# Reshaping a minibinder for a Lachnospiraceae LytTR-type protein

The surface this binder covers is a spread of beta strands and their connecting loops, where aromatic rings lie among acidic and basic side chains. It belongs to the target, an HTH LytTR-type domain-containing protein from Lachnospiraceae, and the sequence shown may be a single domain of it. The binder is a helical miniprotein of 85 residues.

Target sequence: MKISMEQVEPGKEEVLIRYWEFTPELRRILDFLQKGSPVIMGKNENGQCRLLPEQIYYFERVDDRVFAYTKGQEYQVTLTLREAEERLKGHGFFRCNKSFVVNIDRIVSVRSQMGNRIDALLDNQEHVIISRRYVKEFRERLKGGKERG

Starting binder sequence: MREKIEAALRRVPDDPAFRQTARNLRHSDDIEFSAFMLFRQFIRILKAEGIAEGFTVQYIRELYRELKGEFKEMAREFKEEFKNE

A model of the two together, with the target as the first chain:
Amino acid sequence: MKISMEQVEPGKEEVLIRYWEFTPELRRILDFLQKGSPVIMGKNENGQCRLLPEQIYYFERVDDRVFAYTKGQEYQVTLTLREAEERLKGHGFFRCNKSFVVNIDRIVSVRSQMGNRIDALLDNQEHVIISRRYVKEFRERLKGGKERG
Amino acid sequence: MREKIEAALRRVPDDPAFRQTARNLRHSDDIEFSAFMLFRQFIRILKAEGIAEGFTVQYIRELYRELKGEFKEMAREFKEEFKNE
């Protein structure tokens, strides 16, 4: 296998893989390269697709199924909420109640709500309630990021 | 507000976007999945009409819990209607 490297400008970095067959070794290489940006498989009424964490606003458990919400589309995924929380922690995903894992990088503002809860507004204009059990950890995650508006 | 939601439920079976989603689901044997996808299309219609502004995602989930049976019935009816397409 030939490996070539070229220094480029910041933001122009890329990896090109040329292959004949999609082998298990190639899958392992892709898994390694994607560990900081995992690919999530989902399906909707139009079929299956690949989702990147930055496309997802939140995961919701509905009955025994988990759905990922993007801008304008919802997809059933094979991840559990626990898996989403654990695998995507480095991508801003935070368990905000027992049925939701939210992408805190999509939160634009918060306000206090009755019962020690927080109403978080997402940049798609949806509101997600942070339940009281998670409020302390949620505020700690926000202090490590942008201040509230 | 409940009255606006109920009025919207009566008209969505004729909505072109709703029917297109139902048509896309016609080959699915998973009625639970189909019902949820139709419900999500219904929510998109409500938002486009200005009815669902300010709804929390938790409120929308509670709404689905109440309306799941109706959307399952719609999914079955549309599957039969579009079976030959």

All structures and binding effects described here are predicted by computation, and none is measured. Each candidate makes one or more swaps in the incumbent, the best binder so far, and is compared with it.

## 1. What does K68Y do to the starting design?

It ranks far worse, and the starting design remains the incumbent. The binder's Lys68, on helix 4, forms a salt bridge with target Asp63, whereas tyrosine finds no steady partner. Binder Phe36 also leaves target Val62, although binder Glu32 gains a salt bridge with target Arg65. A neutral ring probably cannot replace a positive charge beside this aspartate.

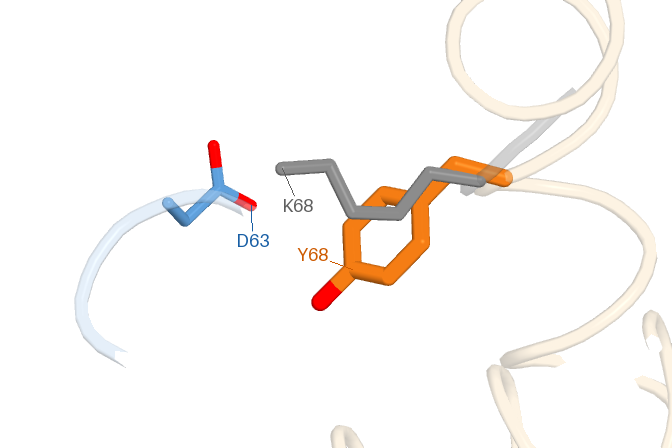
The K68Y swap beside target Asp63, with the old side chain in gray, the new one in orange and target residues in blue. In every panel, a dashed line is a polar contact in that particular model; the discussion ignores those that don't recur across predictions.

## 2. How does R40L fare?

This swap is expected to hurt, so it is dropped. Arg40, on the binder's helix 3, lies against target Tyr69 and Glu74 and forms a salt bridge with the latter. Leucine still touches Glu74 but loses both the charge pairing and the tyrosine. The site seems to prefer a longer side chain with a charged tip.

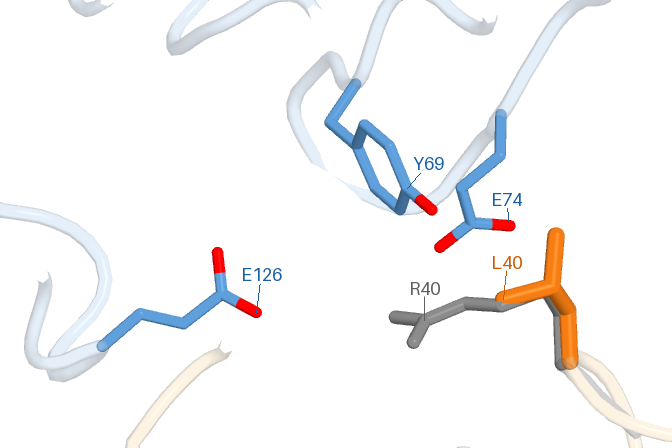
R40L with target Tyr69, Glu74 and Glu126.

## 3. What happens when S28T, M37F and K72E come together?

The candidate ranks better and becomes the incumbent, carrying all three swaps forward. Binder positions 28, in a loop, and 72, on helix 4, have no lasting target contact before or after. On helix 3, Met37 touches only target Asn44, while phenylalanine also reaches Glu45, Phe67, Glu74 and Tyr75. Binder Glu32 gains a salt bridge with target Arg65, and binder Phe36 leaves target Val62. The broad ring is a plausible contributor, but this candidate cannot divide the credit.

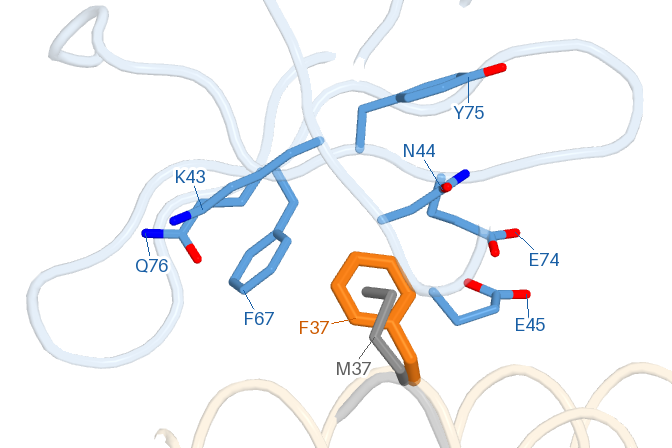
M37F among target Asn44, Glu45, Phe67, Glu74 and Tyr75.

## 4. What follows from F37I?

The swap is predicted to destabilize the complex, and Phe37 stays. Of the target residues around the ring, isoleucine keeps only Glu45. Binder Phe33 and Phe36 pick up target Phe67 and Val62 respectively, while binder Arg61 loses its hold on target Phe100 and the backbone of target Arg61. Since isoleucine is also hydrophobic, the ring's reach and flat shape probably matter.

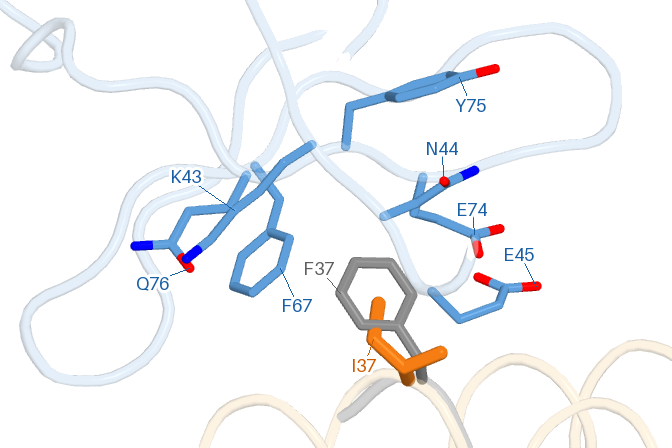
F37I with target Asn44, Glu45, Phe67, Glu74 and Tyr75.

## 5. How does F33Q compare with the incumbent?

It ranks worse and is set aside. The binder's Phe33, on helix 3, rests on target Lys43, Asn44 and Gln76. Glutamine offers only a hydrogen bond to Gln76. Binder Phe37 also slips off target Glu45, Glu74 and Tyr75, though binder Phe36 regains target Val62. The ring at 33 may both cover the target and help seat its neighbor a helical turn away.

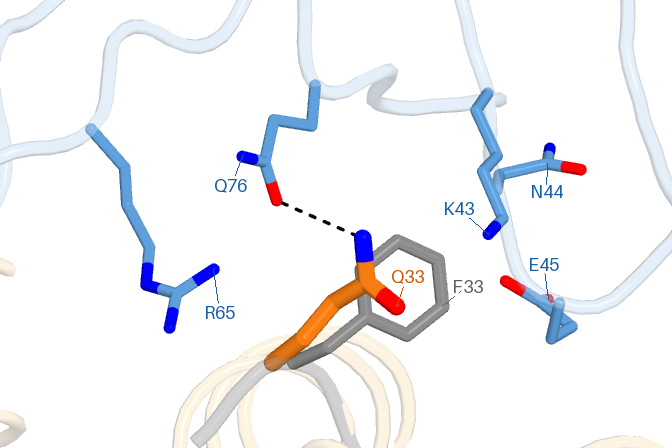
F33Q near target Lys43, Asn44 and Gln76.

## 6. What do F36R, R40N and Q58L do as a set?

They are expected to hurt badly, and none is kept. On binder helix 3, Arg36 preserves phenylalanine's contact with target Phe67 and adds a hydrogen bond to Tyr69, but Asn40 only grazes target Glu74, with no salt bridge. On helix 4, Gln58 touches target Phe100 and Ile129 and hydrogen bonds to the latter's backbone, all of which leucine gives up. Binder Thr56 and Arg61 lose contacts too. The lost polar pairings may contribute, but no swap can be singled out.

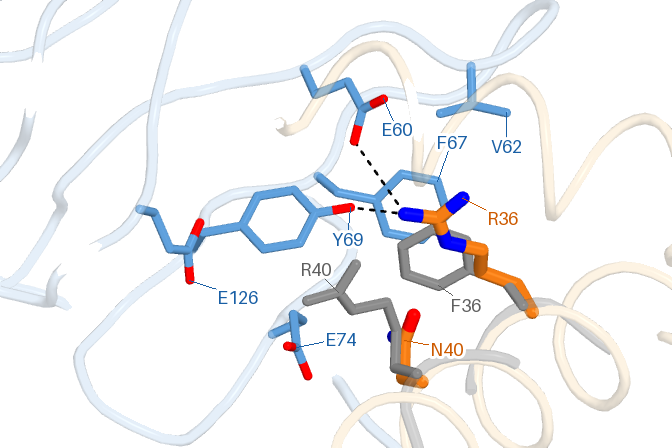
F36R and R40N with target Phe67, Tyr69 and Glu74.

## 7. What difference does R40K make?

It ranks about level with the incumbent, which keeps Arg40. Lysine still lies against target Tyr69 and Glu74, with a hydrogen bond to Tyr69 in place of the Glu74 salt bridge. Binder Thr56 leaves target His127 and Ile129, and binder Val57 loses its backbone hydrogen bond to His127. Set beside R40L, this suggests that a long, positive side chain matters more than that particular bridge.

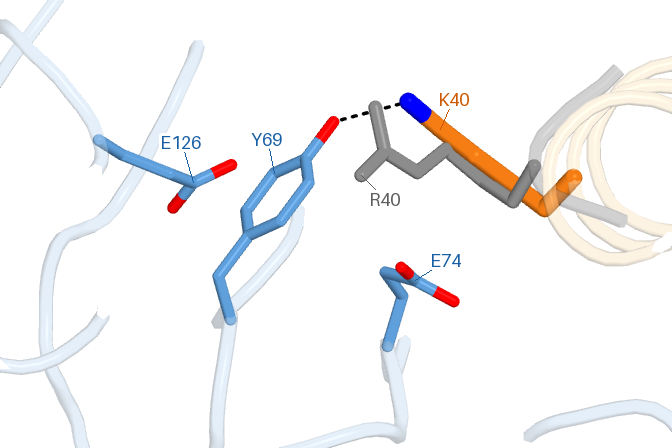
R40K with target Tyr69, Glu74 and Glu126.

## 8. Where do F36W, Q58K and K68M leave the binder?

They leave it ranking far worse, and the incumbent stands. The model cannot place this candidate reliably, so its contacts are unknown. The swaps enlarge the ring beside target Phe67, replace the glutamine bonded to target Ile129's backbone and remove the charge facing target Asp63. Any of these could be responsible.

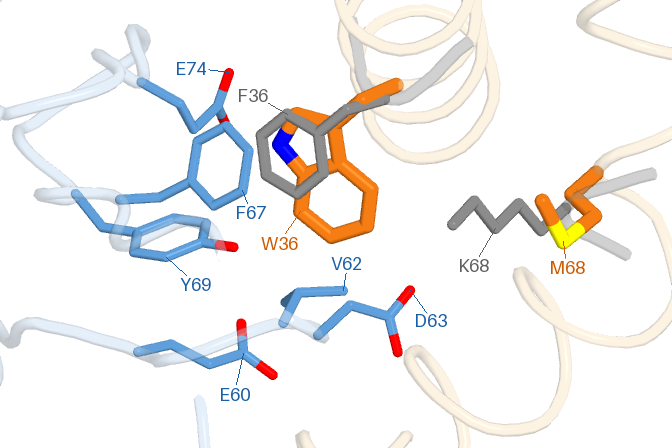
F36W and K68M near target Val62, Asp63 and Phe67.

## 9. What is the effect of R61E?

This swap is predicted to destabilize the complex severely and is discarded. The binder's Arg61, on helix 4, forms a salt bridge with target Glu60, hydrogen bonds to target Ser99 and the backbone of target Arg61, and leans on target Phe100. The glutamate version has no dependable pose. It would probably repel Glu60, and its side chain cannot donate those hydrogen bonds.

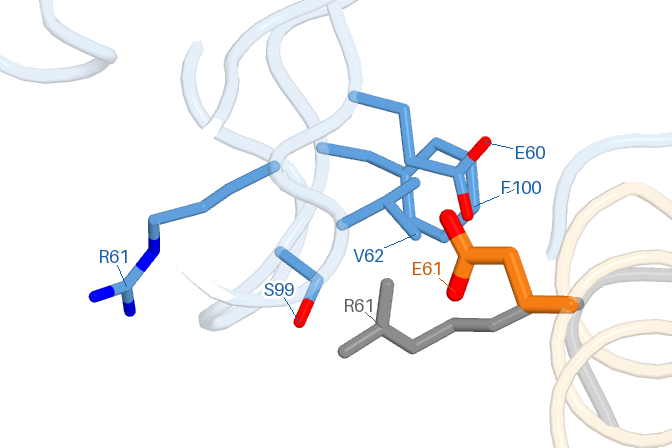
R61E laid onto the earlier design's pose, with target Glu60, Arg61, Ser99 and Phe100.

## 10. How does V57L turn out?

It is expected to help, and the candidate takes over as the incumbent. Val57, on binder helix 4, touches target Tyr58, Phe100, Glu126 and Val128 and shares a backbone hydrogen bond with His127. Leucine keeps only the aromatic partners, Tyr58 and Phe100. Binder Thr56 also leaves target His127 and Ile129, and binder Arg40 leaves target Tyr69. These losses do not explain the gain. Leucine may fit the rings more snugly, and it generally suits a helix better than valine.

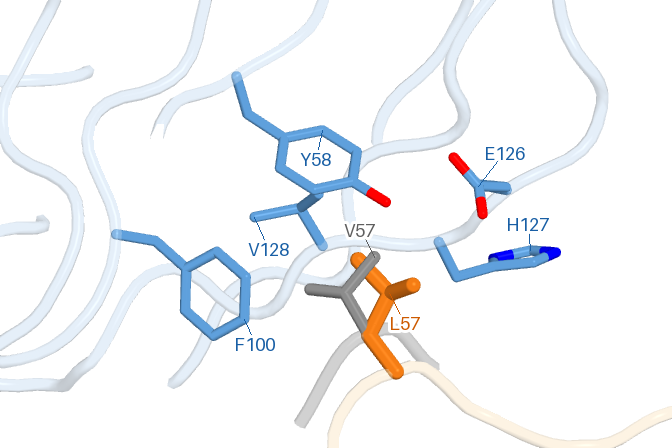
V57L with target Tyr58, Phe100, Glu126, His127 and Val128.

## 11. What comes of combining N24D, L25T and L57A?

The combination ranks worse and is not carried forward. On binder helix 2, Asp24 and Thr25 still touch target Glu45, but asparagine's hydrogen bond to target Asn46 disappears. Binder Ala57 keeps target Tyr58 and Phe100 and restores the backbone bond to His127. Elsewhere, contacts shift both ways, with binder Thr21 leaving target Glu45 and binder Arg40 regaining target Tyr69. A negative charge beside Glu45 or smaller hydrophobic side chains could each be costly.

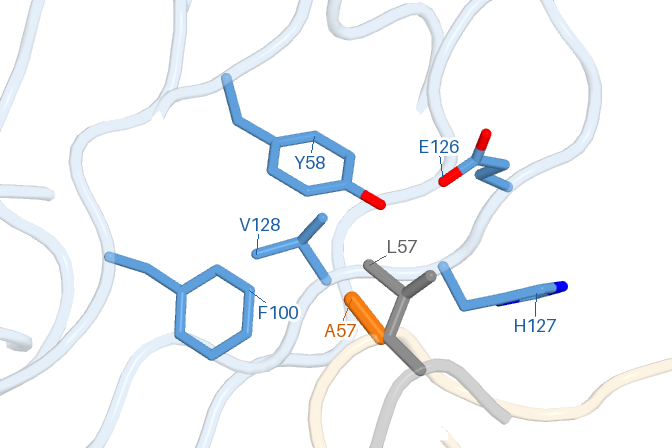
L57A with target Tyr58, Phe100 and His127.

## 12. What does L57P bring?

It brings a large predicted destabilization of the complex, so Leu57 stays. Proline touches target Phe100 but loses Tyr58, and binder Arg61 no longer bonds to the backbone of target Arg61. Proline's rigid ring may reach too little of the aromatic patch and alter how helix 4 sits.

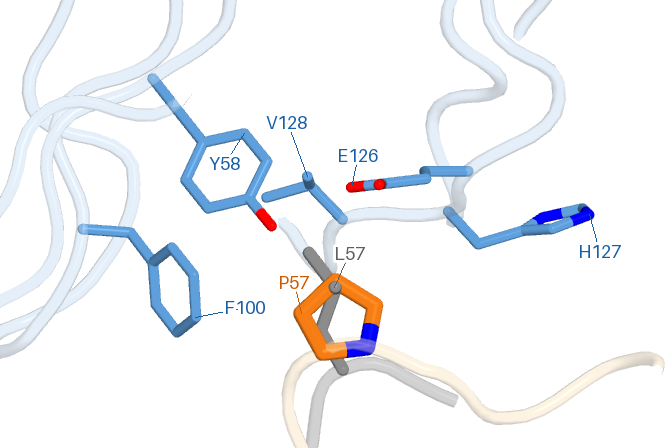
L57P beside target Tyr58 and Phe100.

## 13. How do T21H, F36V and R40L fare together?

They rank far worse, leaving the incumbent in place. In the incumbent, Thr21 on helix 2 touches target Glu45, Phe36 rests on target Phe67, and Arg40 pairs with target Glu74. No trustworthy arrangement emerges for the candidate. R40L alone is expected to hurt in an earlier design and may contribute here, but the shares of the other swaps are unknown.

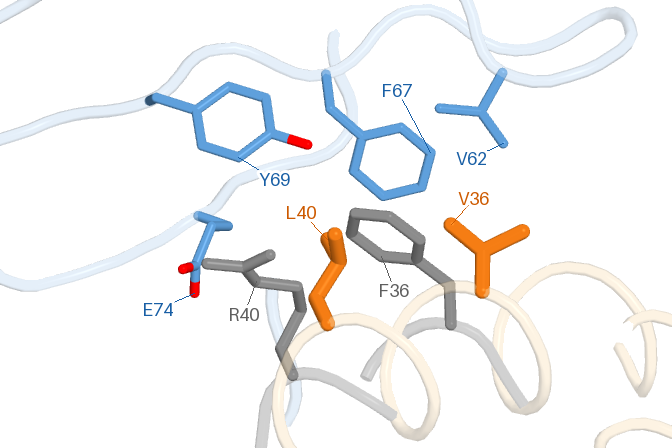
R40L and F36V with target Val62, Phe67, Tyr69 and Glu74.

## 14. What happens with L25N?

This swap is expected to hurt greatly and is rejected. The binder's Leu25, on helix 2, lies against target Glu45, and with asparagine the binder's placement becomes uncertain. That modest contact hardly explains so large a change. Leucine may also support the binder's own fold, a role for which a small polar residue is poorly suited.

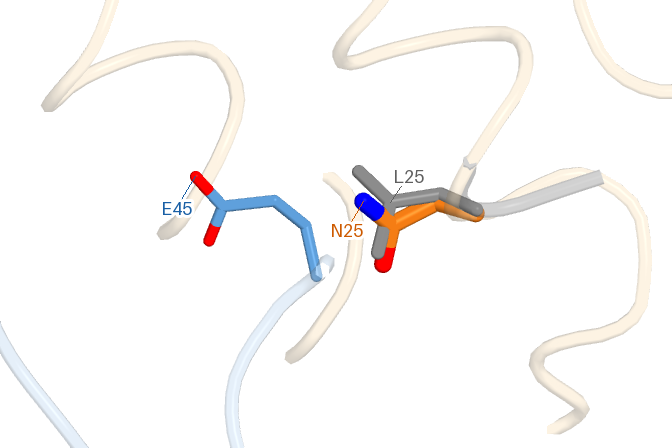
L25N laid onto the earlier design's pose, beside target Glu45.

## 15. What does D30E change?

The candidate ranks far worse, and Asp30 is retained. Either acid in this binder loop forms a salt bridge with target Arg65. With glutamate, binder Leu57 even gains contacts with target Glu126 and His127, and binder Gln58 bonds to the backbone of target Ile129. The contacts do not account for the result. Aspartate's shorter side chain may better organize the loop leading into helix 3.

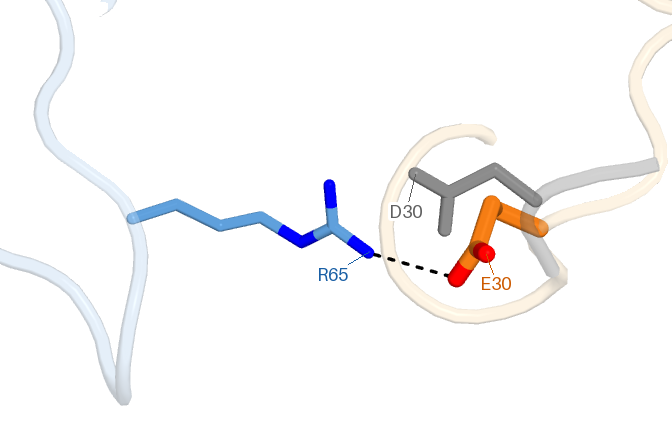
D30E beside target Arg65.

## 16. What is the outcome of E32W, F36L and R40I?

These helix 3 swaps are predicted to destabilize the complex strongly, and all are dropped. Binder Trp32 and Ile40 still touch target Arg65 and Glu74 respectively, but both salt bridges vanish. Binder Leu36 stays on target Phe67. Binder Tyr64 gains a hydrogen bond to target Asp63, while binder Asn24, Phe37 and Arg61 each lose some contact. Replacing complementary charges with hydrophobic bulk is a likely cost, though the swaps are not separated.

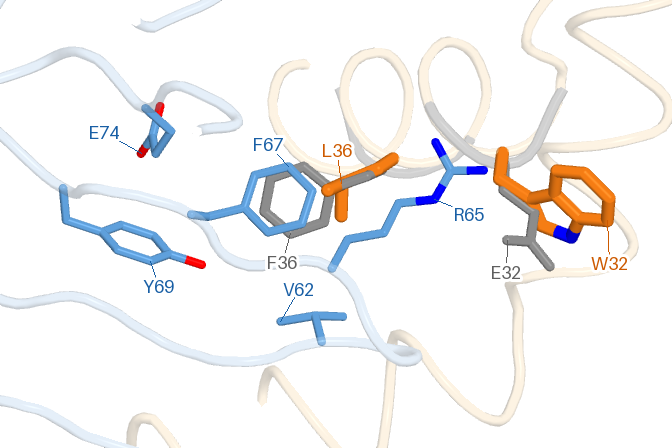
E32W and F36L with target Val62, Arg65 and Phe67.

## 17. How does a candidate with T21Y, F36I and R61A rank?

It ranks far worse, so the incumbent holds. Binder Tyr21 trades threonine's contact with target Glu45 for a hydrogen bond to Glu74, and binder Ile36 touches target Val62 as well as Phe67. Binder Ala61 touches target Phe100 but loses arginine's salt bridge and hydrogen bonds. Binder Arg40 moves its salt bridge from target Glu74 to Glu126, and binder Asn24 loses its bond to target Asn46. The result is consistent with a need for arginine at 61, without isolating it.

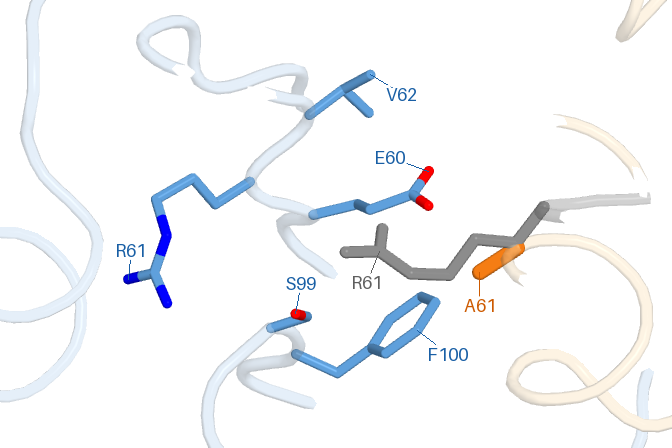
R61A with target Glu60, Arg61, Ser99 and Phe100.

## 18. What do N24F, F37M and K68R add up to?

Together they are expected to hurt, and the incumbent is unchanged. Binder Phe24 touches target Glu45 and Asn46 without asparagine's hydrogen bond. Binder Met37 retreats to target Asn44 alone, while binder Arg68 preserves the salt bridge with target Asp63. Binder Phe33, Phe36 and Arg40 gain some packing. Losing the ring at 37 fits the F37I result, but the other swaps may share the cost.

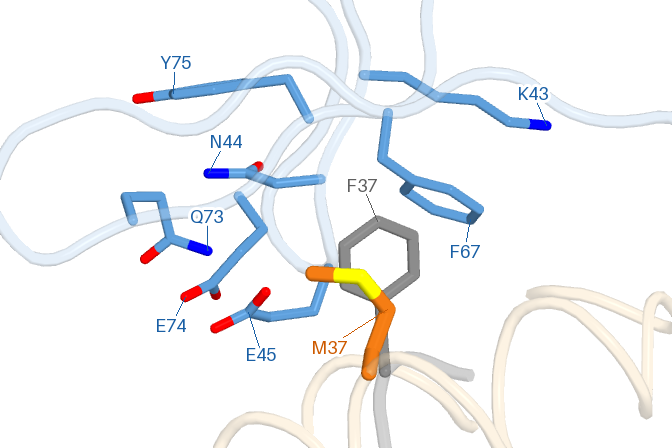
F37M among target Asn44, Glu45, Phe67, Glu74 and Tyr75.

## Which design comes out ahead?

The best design is candidate 10, which carries S28T, M37F, V57L and K72E. It ranks far better than the start and has a confidently modelled interface, though whether it really binds is unknown.

Final binder sequence: MREKIEAALRRVPDDPAFRQTARNLRHTDDIEFSAFFLFRQFIRILKAEGIAEGFTLQYIRELYRELKGEFEEMAREFKEEFKNE

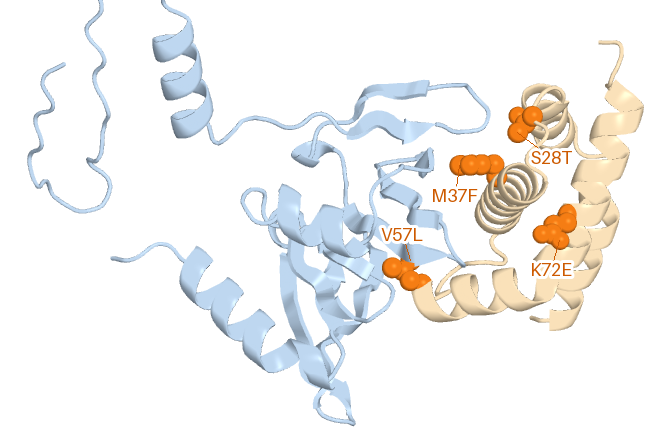
The whole final complex, with the target in pale blue, the binder in pale orange and side chains that differ from the start as orange spheres.

## What does this target want from a binder?

The predictions favor broad hydrophobic side chains on helices 3 and 4. Binder Phe33 covers target Lys43, Asn44 and Gln76, Phe37 spans the surface from target Asn44 to Tyr75, and Leu57 meets target Tyr58 and Phe100. Binder Phe36 rests on target Phe67, but it is never swapped alone, so its requirements are less certain.

They also favor complementary charges: arginine or lysine at binder position 40 near target Glu74, arginine at 61 facing target Glu60, and a positive residue at 68 facing target Asp63. Binder Asp30 and Glu32 pair with target Arg65, and binder Arg44 with target Glu45 and Glu74. On helix 2, leucine is preferred to asparagine at 25.

The predictions argue against glutamine at 33, isoleucine at 37, proline at 57, and removing or reversing the positive charges at 40, 61 and 68. Even glutamate for Asp30 is expected to hurt greatly, a reminder that keeping a charge or adding contacts does not ensure a better design.